Client: The site on this target, a phage head closure protein from Pedomonas, mixes strands and loops, with charged side chains beside aromatic rings and glycines. How does a nanobody satisfy the polar groups of such a surface while covering its greasy ones?

Target: MTGAEFLGRMRERVTFEAFTGLDDGLGGVTRGWRRVANGWAAIEMVAVKEETVAQQHARAIRYRLVARKPPGLNPGWRVRWRNRLLGITALADVDGRPELVLLQAREETVS

Starting nanobody: EVQLVESGGGLVQAGGSLRLSCVASGIIDSDRRMAWYRQPPGNERDWVATIAGGNIHYADSVKGRFTVSRDNAKNTLYLQMNSLEPEDTATYYCWDARSEIWGQGTLVTVSS

Consultant: We can follow that one substitution at a time, comparing each with the incumbent, the best design so far. All structures and binding effects here are computed, not measured, and may be mistaken. Numbering is sequential along each chain, not an antibody scheme. The starting design has no reliably predicted binding position.

Client: What does T50S do in the binder's CDR2?

Consultant: Predicted affinity rises, and this becomes the incumbent. Serine keeps the hydroxyl but drops a methyl group, and the model now settles with Ser50 grazing target Pro75. So faint a contact hardly explains the gain.

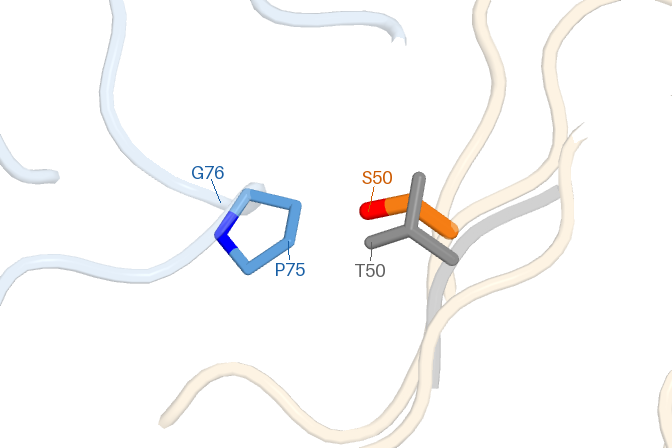
T50S near target Pro75 and Gly76, with the old side chain gray, the new one orange and target residues blue. Each close-up shows one of several predicted models, with close polar atoms joined by dashes; the text follows the consensus of the predictions, so the two can differ.

Client: And R33Y in CDR1?

Consultant: Computed binding goes down sharply. Binder Arg33 forms a salt bridge with target Glu108, hydrogen-bonds to the Pro75 backbone and lies against Gly87. Tyrosine lacks the charge, which may be why the variant finds no dependable placement.

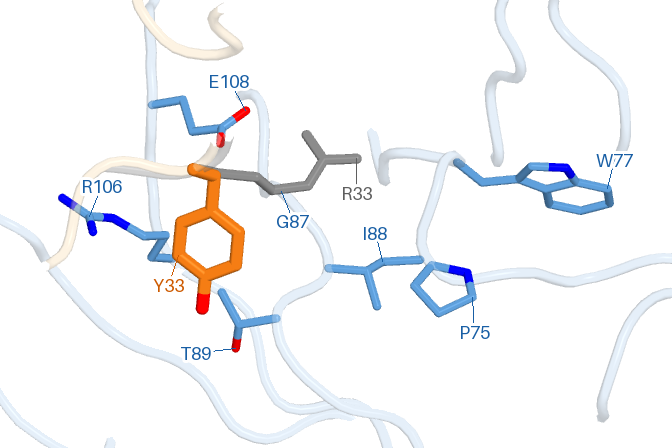
R33Y overlaid on the earlier pose, near target Pro75, Gly87 and Glu108.

Client: What about D31P in the same loop?

Consultant: Predicted binding is weaker, and the docking becomes uncertain. Binder Asp31 makes a backbone hydrogen bond to target Arg106. Proline restricts the backbone and removes a negative charge near that arginine; either could matter.

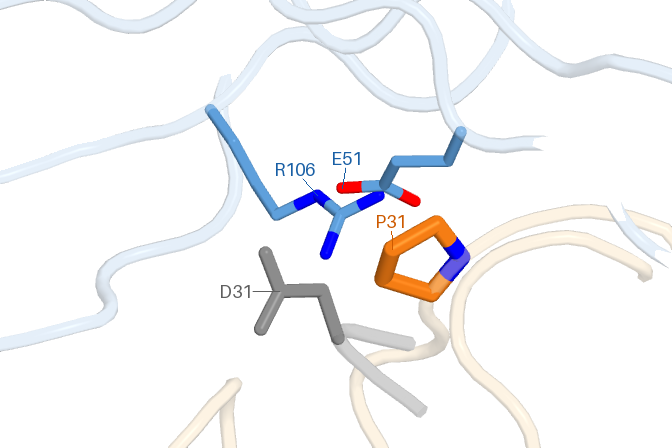
D31P overlaid on the earlier pose, near target Glu51 and Arg106.

Client: And I27L, also in CDR1?

Consultant: Predicted affinity is essentially unchanged, so Ile27 stays. It only brushes target Gln56, and leucine makes no lasting contact. A salt bridge from binder Glu44 to target Arg31 also disappears, at no evident cost.

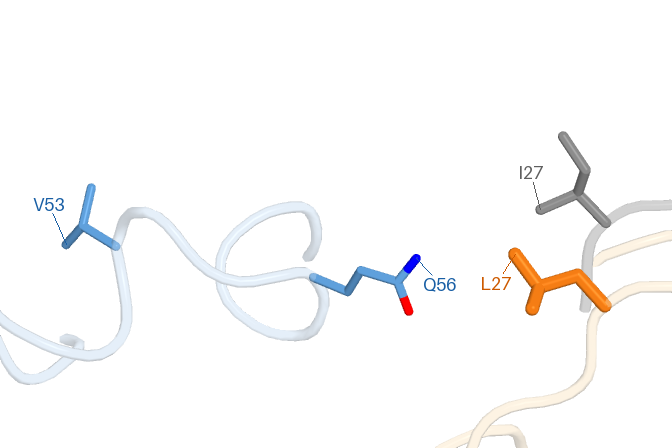
I27L near target Val53 and Gln56.

Client: How does A97I fare in CDR3?

Consultant: Computed binding goes down a long way, leaving no trustworthy pose. Binder Ala97 just reaches target Glu108, and a bulky hydrocarbon probably suits that carboxylate poorly.

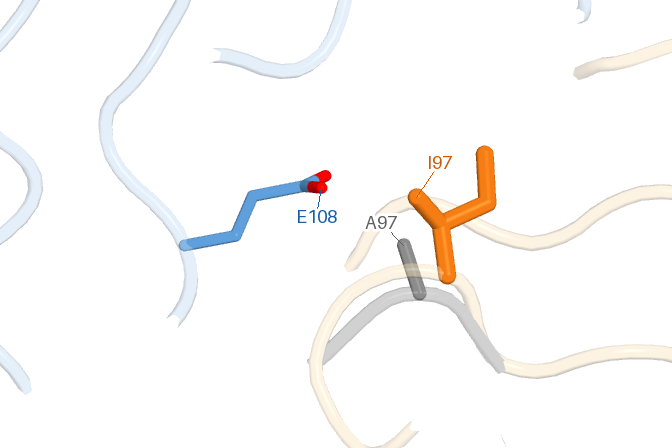
A97I overlaid on the earlier pose, beside target Glu108.

Client: Back in CDR2, what about H57P?

Consultant: Predicted binding is stronger, and the substitution is kept. Binder His57 rests on target Pro75 and Ala90 and hydrogen-bonds to the Thr89 backbone. Proline retains only the Pro75 contact, while binder Asn55 now settles against Thr89. A slight rearrangement of the loop may help, though the contacts leave the reason unclear.

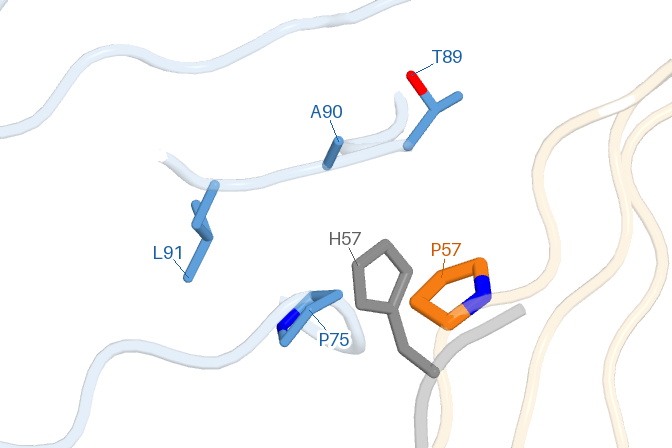
H57P near target Pro75, Thr89 and Ala90.

Client: And A52W in that loop?

Consultant: Predicted affinity rises, giving a new incumbent. Binder Ala52 scarcely meets target Thr89 and Arg106, whereas tryptophan spreads across Gly87, Arg106, Glu107 and Glu108. A flat ring can cover a glycine and the carbon stems of charged side chains, which plausibly explains the gain. The binder shifts: its Glu100 reaches target Val110, while its Asp31 loses the backbone bond to Arg106 and its Arg33 leaves Gly87.

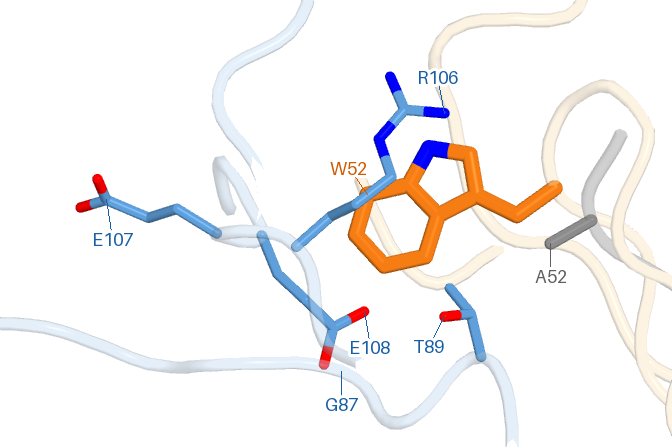
A52W against target Gly87, Arg106, Glu107 and Glu108.

Client: What happens with R33K?

Consultant: Computed binding goes down. Lysine keeps the charge but trades the salt bridge with target Glu108 for hydrogen bonds to the Pro75 and Ile88 backbones. The binder moves, gaining contacts with target Phe19 and Trp33 but losing others with Gly21, Leu22 and Glu107. Charge alone seems insufficient; arginine's longer reach and forked tip probably count.

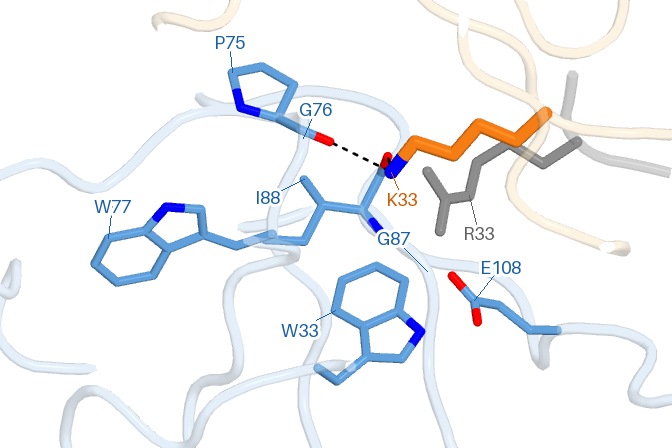
R33K near target Pro75, Ile88 and Glu108.

Client: And R33Y, with Trp52 now in place?

Consultant: Predicted binding is again far weaker. The salt bridge to target Glu108 is given up, and the model cannot place the binder with confidence.

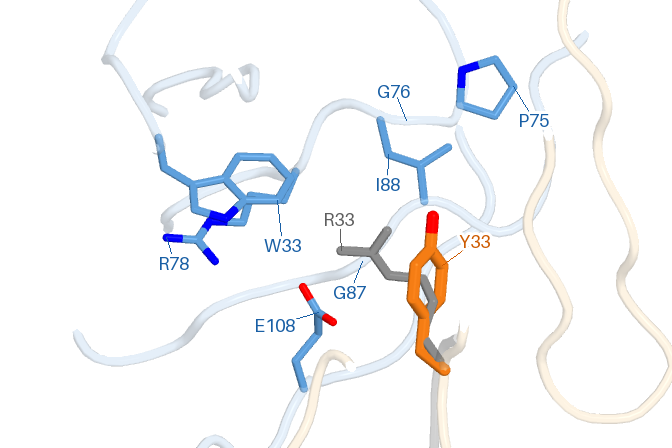
R33Y overlaid on the earlier pose, near target Gly76, Gly87 and Glu108.

Client: What about R33P?

Consultant: Predicted affinity falls steeply, with no settled pose. Proline has neither the charge nor the length to pair with target Glu108, and it may also distort CDR1.

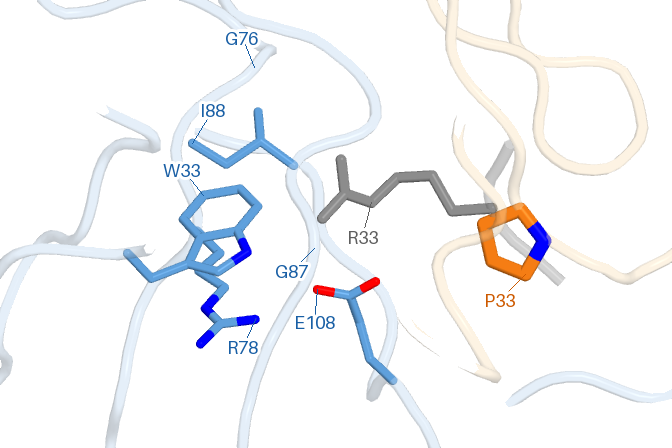
R33P overlaid on the earlier pose, near target Gly76, Ile88 and Glu108.

Client: How does R98I do in CDR3?

Consultant: Computed binding goes down, so Arg98 stays. Its backbone hydrogen-bonds to that of target Ser111. Isoleucine instead leans on Thr109 and Ser111, and binder Glu100 loses touch with Val110. The new packing apparently does not repay those losses.

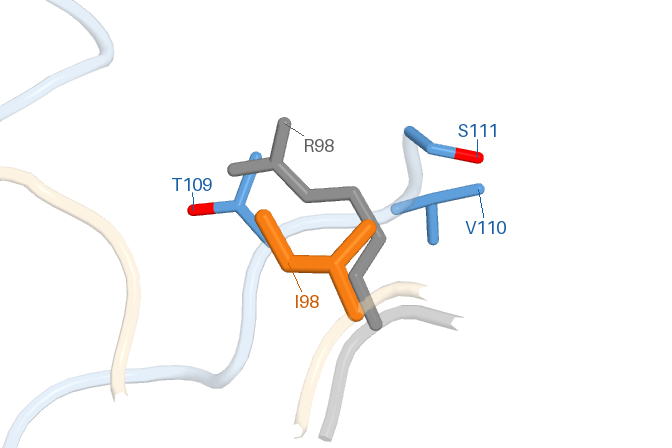
R98I beside target Thr109, Val110 and Ser111.

Client: And A97T next door?

Consultant: Predicted affinity rises, and the substitution carries forward. Where binder Ala97 skims target Glu108 and Val110, threonine hydrogen-bonds to Glu108. It is branched like isoleucine, so its hydroxyl and smaller size are the likely advantages. The pose also shifts: binder Arg32 bonds to the backbones of target Thr109 and Ser111, and Arg33 to that of Pro75. Binder Arg98 loses its Ser111 bond, and Glu44 leaves target Gly21 and Leu22.

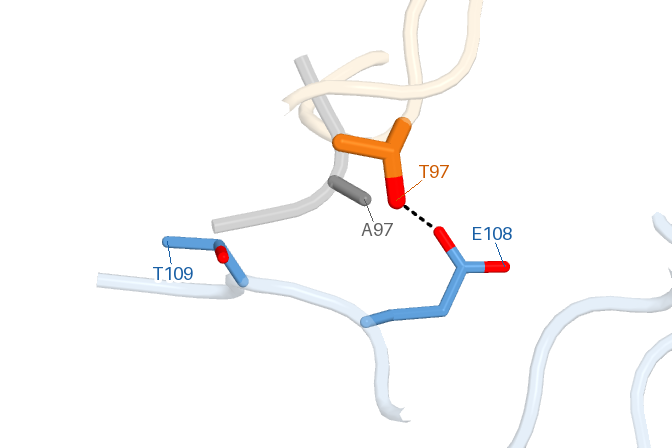
A97T beside target Glu108 and Thr109.

Client: What does P57N do in CDR2?

Consultant: Computed binding holds about level, and Pro57 remains. Asparagine keeps the contact with target Pro75 and adds a hydrogen bond to the Thr89 backbone. Histidine makes that bond too, so it seems to buy little, and proline's rigidity appears dispensable.

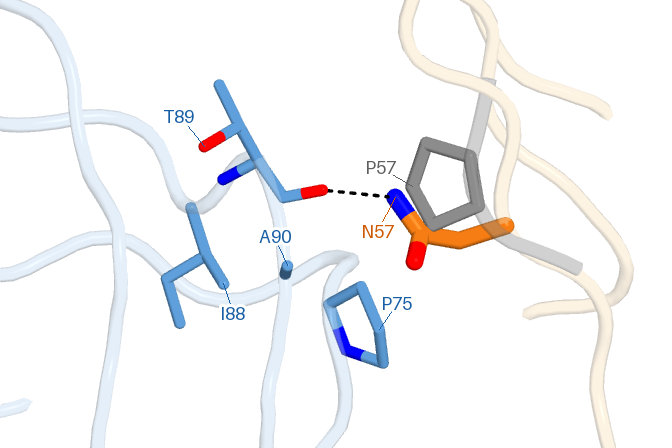
P57N near target Pro75 and Thr89.

Client: And W52S?

Consultant: Predicted binding is much weaker, and the placement is no longer reliable. Binder Trp52 covers target Gly87, Thr89 and Arg106 through Glu108, a patch serine cannot span. Together with the alanine comparison, this suggests that broad coverage matters here.

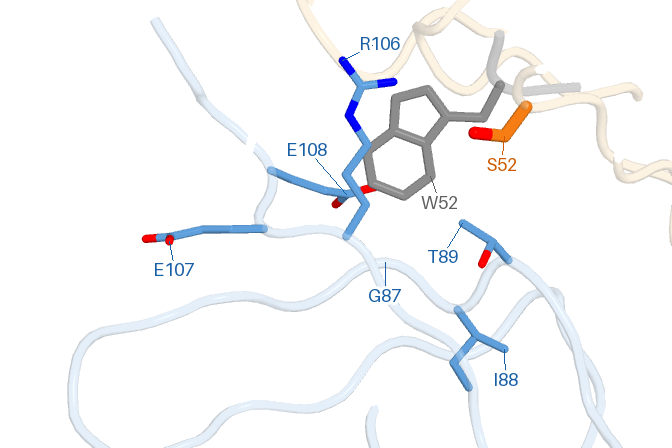
W52S overlaid on the earlier pose, near target Gly87, Thr89, Arg106 and Glu108.

Client: What about R33Y on this incumbent?

Consultant: Once more, predicted affinity falls heavily, and no clear pose emerges. Binder Arg33 by now hydrogen-bonds to the backbones of target Pro75, Gly76 and Trp77 while pairing with Glu108. Tyrosine's single hydroxyl is unlikely to replace that network.

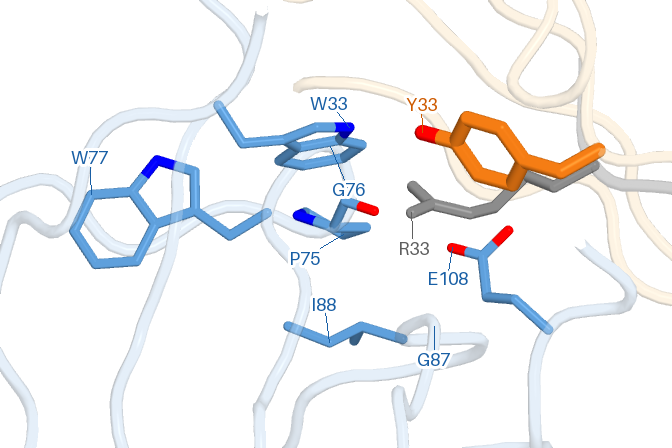
R33Y overlaid on the earlier pose, near target Pro75, Gly76, Trp77 and Glu108.

Client: And T97E in CDR3?

Consultant: Computed binding goes down drastically, without a credible pose. Binder Thr97 hydrogen-bonds to target Glu108; glutamate brings a longer, negative side chain that probably repels it.

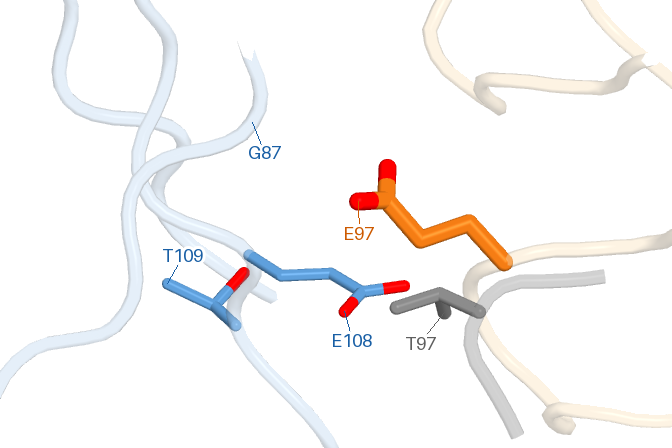
T97E overlaid on the earlier pose, near target Glu108 and Thr109.

Client: Which design comes out best?

Consultant: The incumbent from the A97T step, carrying T50S, A52W, H57P and A97T. Its predicted binding is far stronger than the start's, and its interface is modelled with confidence.

Final nanobody: EVQLVESGGGLVQAGGSLRLSCVASGIIDSDRRMAWYRQPPGNERDWVASIWGGNIPYADSVKGRFTVSRDNAKNTLYLQMNSLEPEDTATYYCWDTRSEIWGQGTLVTVSS

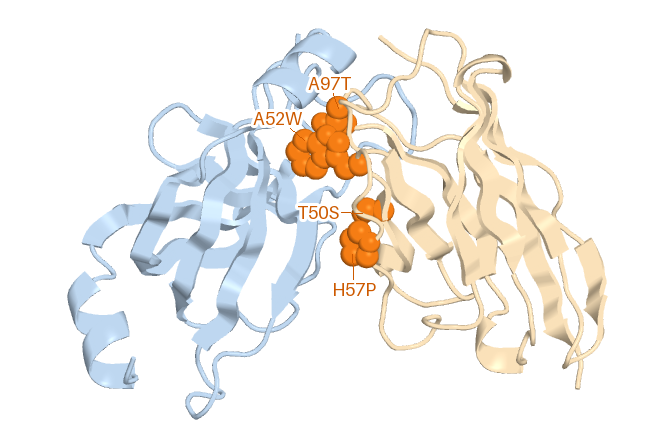
The whole final complex, target pale blue and binder pale orange, with side chains that differ from the start as orange spheres.

Client: So what does this target want from a binder?

Consultant: The predictions favor building around target Glu108: arginine at binder position 33 to pair with it and bond to the Pro75 to Trp77 backbone, a small hydrogen-bond donor at 97, and a broad aromatic at 52 covering the neighboring strands. Serine is preferred to threonine at 50, and proline or asparagine serves at 57, against target Pro75.

Around that core, binder Asp31 pairs with target Arg106, and Arg32 holds the Thr109 and Ser111 backbone. Binder Trp47 covers target Asn74 to Gly76, while Trp95, Ile101 and Trp102 together cover target Phe19 to Leu22 and Trp33, though no step tests these hydrophobic contacts directly.

The predictions argue against replacing Arg33, even with lysine, shrinking Trp52, putting hydrophobic bulk or negative charge at 97, and using proline at 31 or isoleucine at 98.